Designing a small helical binder for FliS

Our starting design was a 71-residue minibinder that laid its second helix across a mostly helical face of FliS, a flagellar secretion chaperone from unclassified Cyanobacteriota. Every structure and binding outcome here was computed rather than measured.

The target: MNQYAPYVNTYKNQRVETASPETLIIMLYDGAIRFLNVAKSAQADGDIETFHNHVVKAQRIVFELMASLDMEIGGEVAGNLYRLYDYLHSQLIQADLKTNVLLLDEVQTHLRELRDSWQQAIEISKKGESASGQASDQNDSAQGSRSGNVYSA

The starting binder: MITETVFFKLLQGAIPLYKNSGKDDERAKHIIRGALIVLGEFYEENKDSEDEEIKRLIKKYEEYKEKYLNQ

The two are predicted to dock like this:
Amino acid sequence: MNQYAPYVNTYKNQRVETASPETLIIMLYDGAIRFLNVAKSAQADGDIETFHNHVVKAQRIVFELMASLDMEIGGEVAGNLYRLYDYLHSQLIQADLKTNVLLLDEVQTHLRELRDSWQQAIEISKKGESASGQASDQNDSAQGSRSGNVYSA
Amino acid sequence: MITETVFFKLLQGAIPLYKNSGKDDERAKHIIRGALIVLGEFYEENKDSEDEEIKRLIKKYEEYKEKYLNQ
């Protein structure tokens, strides 16, 4: 069972009227995972510059995910996601400092589970919209408040 | 061609949503910035390409980088 699926599904459901850029979120996870694959290959080849540069790219992606969270709408669930991202970011910093690919493997495991959870949440949302009349969700102007308008993972 | 697919998806999905969300949606800007980090490797590997389709993608990347990364 994917340990993050409940968190992602709850967070997405709380933001249903702003569910627009989920494909971008999945692409951020896939990009970070890919950069860490490049970093691991670079470490195996002794290419420390490429290792560092790609770990840093993954760090930046995780930071943007963390900075994108709506803590007001998401409440406790957004807080849990924030702490997870903060942990992953810290682990990437340590991996870079120590050239430690085992920490990269750990981070990638979490990113894959988050990625899969977002994919699942998107598929559930599509089925729910088809069954419940998605046209009204497209006209949901209740998200007009700045604090309520969220696109984050 | 994963990078091209990512680039087209980003262009199709993100910019209209940002424009529609209003001027103060800083959270959406973070997602766009992350996407540009992902696309940056494609940009660096292809910015000198002679392929016209790739050149068009590179020009669009530069436009988005200027708007979202250089602020």

The binder's Ile31, Ile37 and Val38 covered a hydrophobic strip including the target's Leu24, Leu28 and Ile61. At either end, binder Arg27 and Glu41 formed salt bridges with target Asp70 and Arg34, respectively. Each candidate added binder mutations to the running best.

I'd call Lys9→Gln + Ala28→Ser + Gly34→Gln + Ala35→Phe a heavy loser for predicted binding. No reliable pose emerged. Gly34 and Ala35, on the second helix, had just grazed target Leu28, so larger side chains may have lacked room.

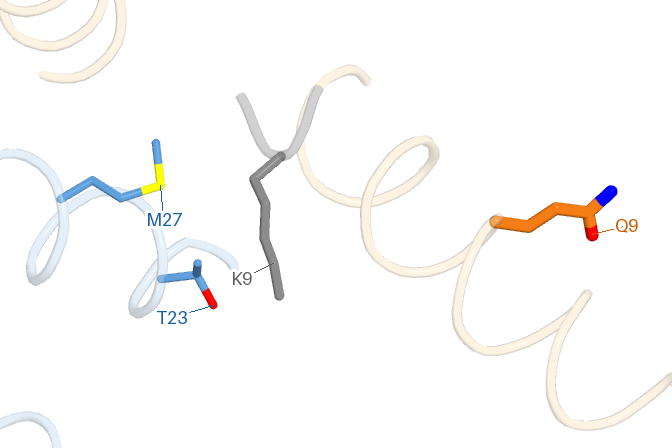
Lys9→Gln overlaid on the earlier pose, with the old side chain gray, the new one orange, and target Thr23 and Met27 blue. Only one of the repeated predictions is pictured each time, with dashes for its possible hydrogen bonds; the text goes by what most predictions agree on, which may be fewer bonds.

Here's the takeaway for Leu10→Ile + Ile31→Val + Arg33→Tyr + Glu41→Gly: predicted binding deteriorated sharply. The binder could not be placed with confidence. All the replaced residues had touched the target, and glycine could supply neither Glu41's salt bridge to target Arg34 nor a side chain to reach His54.

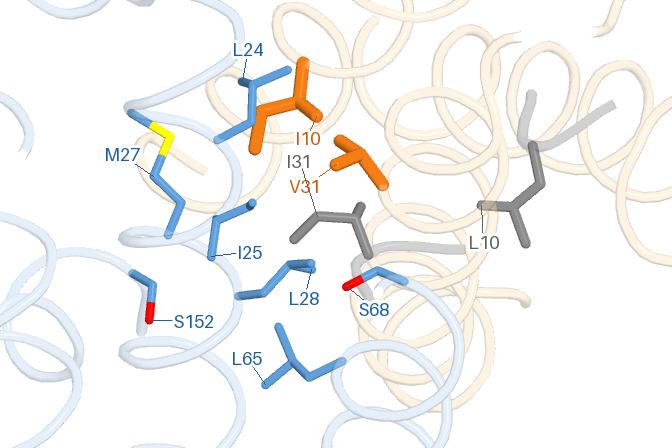
Ile31→Val and Leu10→Ile, with target Leu24, Met27, Leu28 and Ser68.

Checked in silico, Val6→Glu + Leu17→Ile + Val38→Ala + Glu41→Asp looked like an upgrade, and became the running best. The shorter Asp41 kept target Phe35 and His54 but switched its salt bridge from Arg34 to Lys57. Ala38 gave up valine's packing, binder Leu11 gained target Leu24, and Glu6 and Ile17 made no lasting contact. Perhaps shorter side chains seated the second helix better.

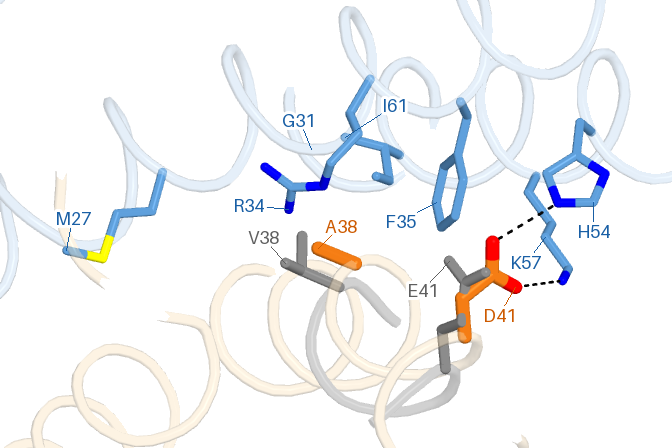
Val38→Ala and Glu41→Asp, with target Arg34, Phe35, His54 and Lys57.

Adding Phe7→Met + Lys23→His + Ile31→Tyr + Arg33→Asn was expected to make binding weaker. On the first helix, Met7 lost phenylalanine's contact with target Leu24 and reached Arg34, while Tyr31 added target Ile25. The binder shifted, possibly to accommodate the tyrosine ring.

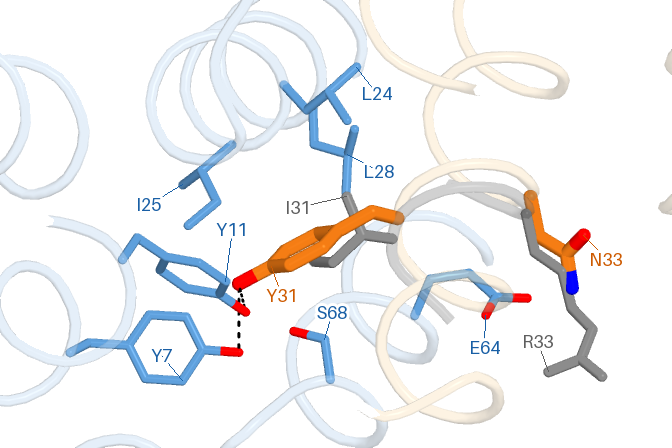
Ile31→Tyr and Arg33→Asn, with target Leu24, Ile25, Glu64 and Ser68.

Let's talk about Tyr18→Phe + Ile37→Leu + Asp41→Tyr. It hurt modelled binding badly. The binder moved, Phe18 lost target Leu24, and neither Leu37 nor Tyr41 held target Lys57. Tyr41 hydrogen-bonded to target Arg34 instead, probably a poor trade for aspartate's salt bridge and its hold on Phe35 and His54.

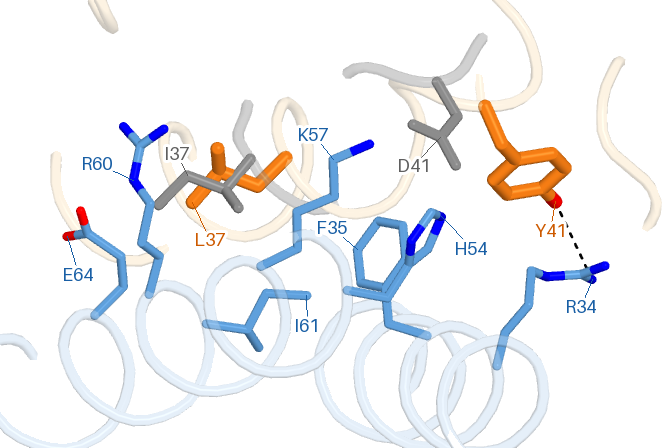
Ile37→Leu and Asp41→Tyr, with target Arg34, His54, Lys57 and Ile61.

I'd call Ala38→Gln + Asp41→Ile + Leu69→Arg a big loser in the predictions. No convincing pose was found. Isoleucine could not reproduce Asp41's polar bonds, and Arg69, on the third helix, may have brought a like charge near target Arg60.

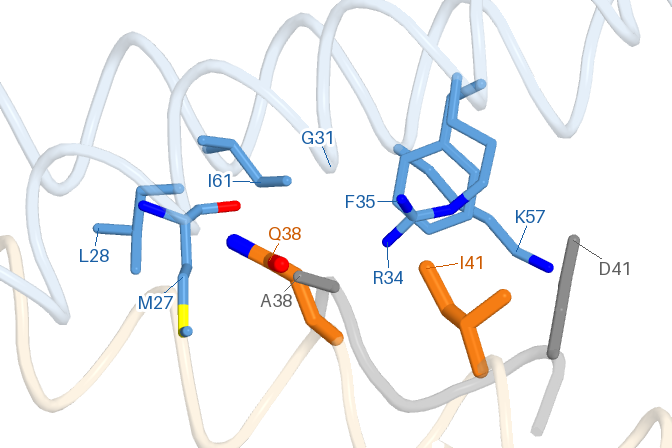
Ala38→Gln and Asp41→Ile overlaid on the earlier pose, with target Gly31, Phe35 and Lys57.

The takeaway for Tyr18→Phe + Asp24→Asn + Gly34→Tyr was that computed binding fell steeply. The pose became uncertain. Asn24 removed a negative loop charge near target Asp70, sensible in principle, but I suspect tyrosine could not fit where Gly34 had faced target Leu28, Ile61 and Glu64.

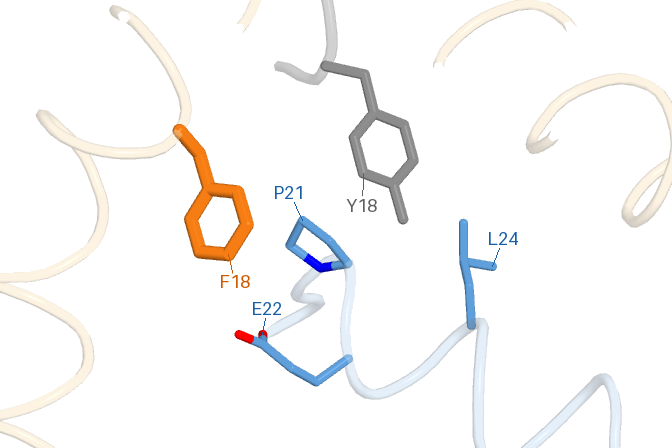
Tyr18→Phe overlaid on the earlier pose, with target Pro21, Glu22 and Leu24.

In silico, Ile2→Ser + Glu6→Trp + Ile37→Trp looked like a major downgrade. It gave no dependable pose. Ile2 had rested on target Met27, and Ile37 had nestled against target Lys57, Arg60 and Ile61, a spot that may be too tight for tryptophan.

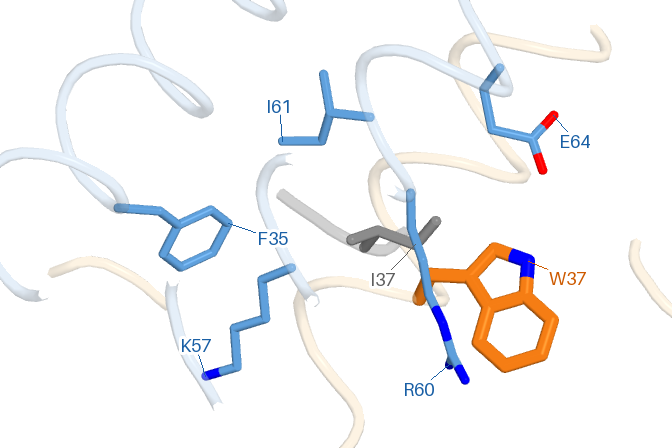
Ile37→Trp, with target Lys57, Arg60 and Ile61.

Adding Leu10→Lys + Pro16→Asn + Gly40→Ser was predicted to make binding tighter, and this became the running best. Lys10 kept target Met27 and reached Ala19, presumably through its long hydrocarbon stem, while Ser40 gained a hydrogen bond to target Lys57. Asn16 made no lasting contact, though replacing proline may have steadied the first helix. Binder Leu11 and Tyr18 lost some packing, and no single mutation could be credited.

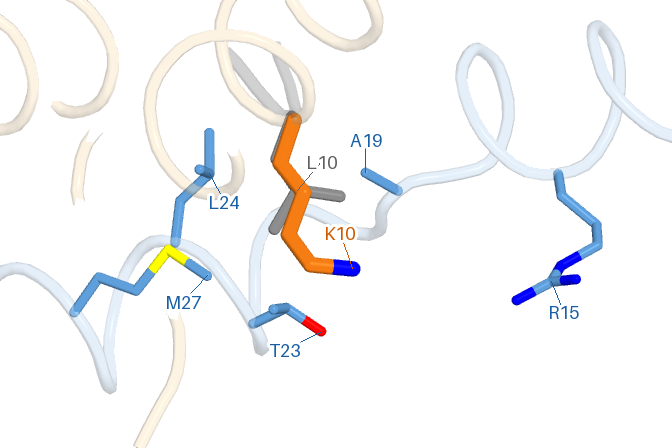
Leu10→Lys, with target Ala19 and Met27.

Let's turn to Ile31→Tyr + Arg33→Ile + Asp41→Glu + Leu69→Ile. It greatly hurt predicted binding. In a shifted pose, Tyr31 traded target Ile25 for Pro21, Ile33 lost the salt bridge to target Glu64, and Glu41 lost the one to target Lys57. Glutamate kept the charge, which suggests that length mattered too.

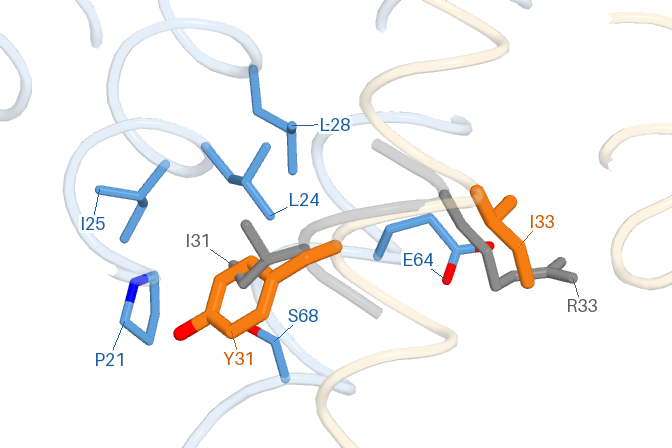
Ile31→Tyr and Arg33→Ile, with target Pro21, Leu24, Ile25 and Glu64.

I'd call Phe7→Trp + Lys10→Ser + Ile17→Ala + Ala38→Tyr a loser for modelled binding. Tyr38 lay against target Gly31 and Arg34, and binder Arg27 gained hydrogen bonds. However, Trp7 lost target Leu24, while Ser10 and Ile2 let go of target Met27. The thinner packing around the first helix may have outweighed the gains.

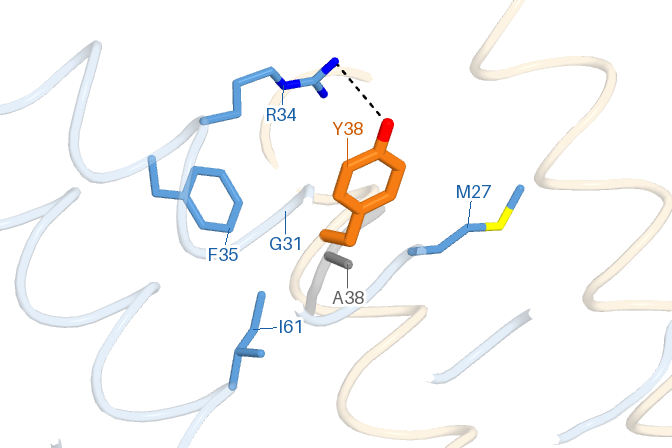
Ala38→Tyr, with target Gly31, Arg34 and Phe35.

Here's the takeaway for Lys9→Ala + Arg27→Val + Ala38→Val + Glu44→Gln: computed binding deteriorated. Val38 made hydrophobic contacts, but the binder shifted and Lys10 left target Met27. Short, uncharged Val27 could not keep the salt bridge to target Asp70, a likely cost.

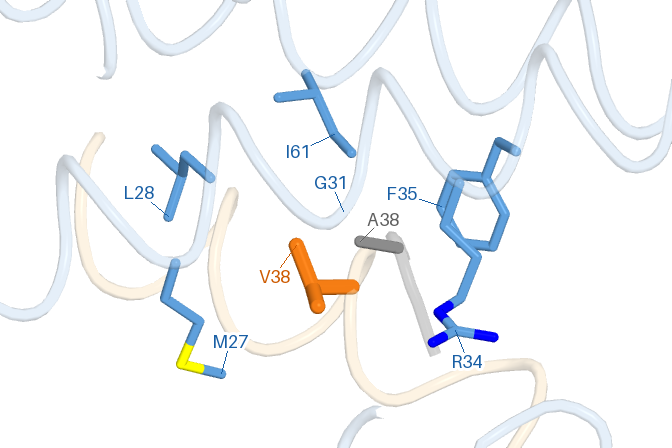
Ala38→Val, with target Met27, Gly31 and Ile61.

Checked in silico, Lys9→Gln + Asp24→Ser + Gly34→Ala looked like a wash, so the running best stood. Ala34 settled against target Leu28 and Glu64, and neighbouring residues gained packing, but Ile2 lost target Met27 and Ala38 its backbone hydrogen bond to target Arg34. There seemed to be room for a methyl group.

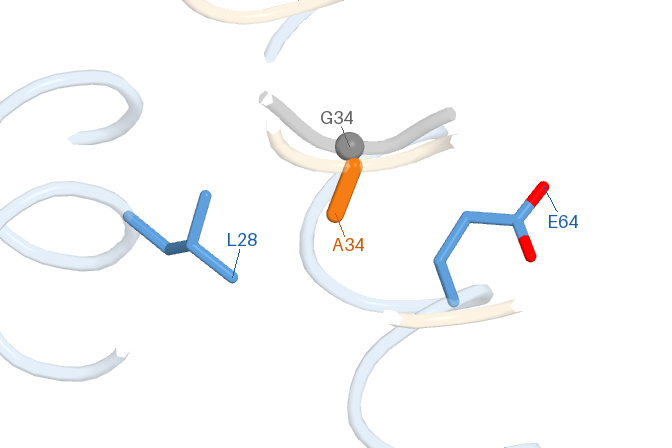
Gly34→Ala, with target Leu28 and Glu64.

Adding Leu11→Ile + Gly34→Leu + Glu44→Tyr was expected to make binding far weaker. No trustworthy pose remained. Leu11 and Glu44 had contributed little contact, so I suspect crowding by Leu34, in keeping with the glutamine and tyrosine candidates there.

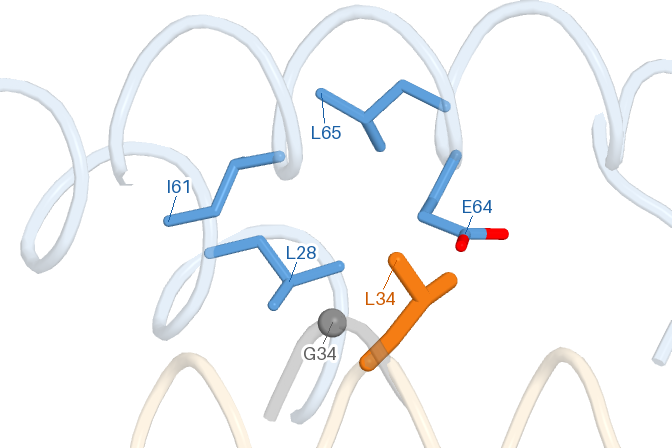
Gly34→Leu, with target Leu28, Ile61, Glu64 and Leu65.

Let's talk about Lys9→Glu + Arg33→Leu + Glu44→Pro. It hurt predicted binding severely. Leu33 still touched target Glu64 but could not pair with its charge. The binder moved, Ser40 and Asp41 lost their bonds to target Lys57, and Asp41 also released target His54. Pro44 may have distorted that end of the second helix.

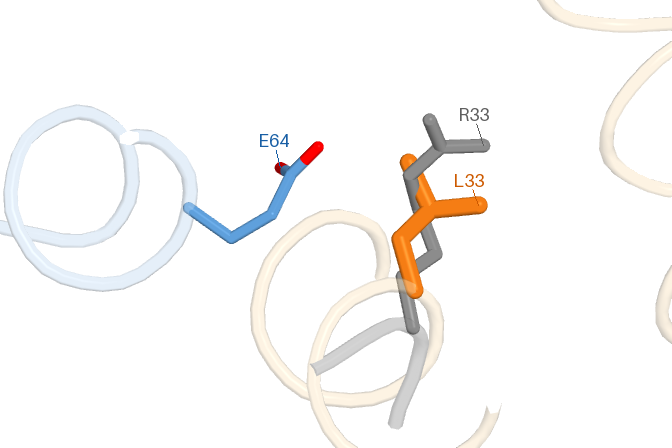
Arg33→Leu, with target Glu64.

I'd call Phe7→Gln + Ala14→Arg + Ala38→Leu + Glu44→Leu a loser for computed binding, by a wide margin. Its placement was unresolved. Gln7 removed the ring that had covered target Leu24 and Met27, while Arg14 and Leu38 may have crowded the interface.

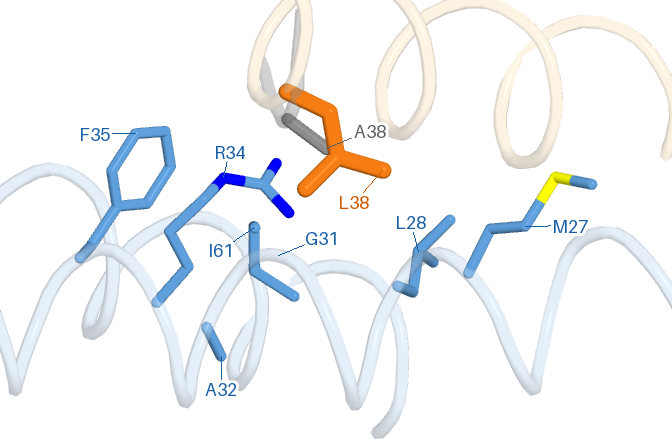
Ala38→Leu overlaid on the earlier pose, with target Gly31, Arg34, Phe35 and Ile61.

The best design overall combined Val6→Glu + Leu17→Ile + Val38→Ala + Glu41→Asp with Leu10→Lys + Pro16→Asn + Gly40→Ser. It was predicted to bind far better than the start, with a confidently modelled interface.

Its sequence: MITETEFFKKLQGAINIYKNSGKDDERAKHIIRGALIALSDFYEENKDSEDEEIKRLIKKYEEYKEKYLNQ

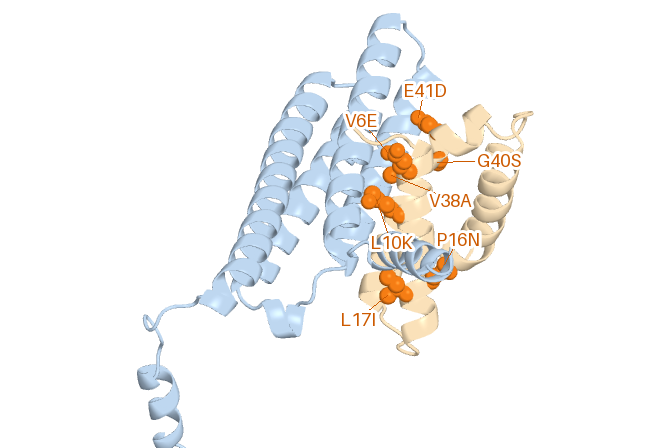
The final complex, with the target pale blue, the binder pale orange, and side chains that differ from the start as orange spheres.

So what does FliS want from a binder? Mutations always came in groups, so preferences at single positions are inferences. The predictions favored hydrophobic cover for target Leu24, Ile25 and Met27, supplied by binder Ile2, Phe7, Ile31 and the long side chain of Lys10, with Ile37 against target Ile61. Around that core, they favored matched polar partners on the second helix: Arg27 for target Asp70, His30 and Arg33 for target Glu64, and Ser40 and the short, acidic Asp41 for target Lys57, with Asp41 also reaching target His54.

They also favored staying small where that helix ran close to the target, with glycine or alanine at binder position 34 and alanine at 38. They went against candidates that added bulk there, put large rings at 31 or 37, placed proline at 44, or gave up the salt bridges, even when new contacts appeared elsewhere.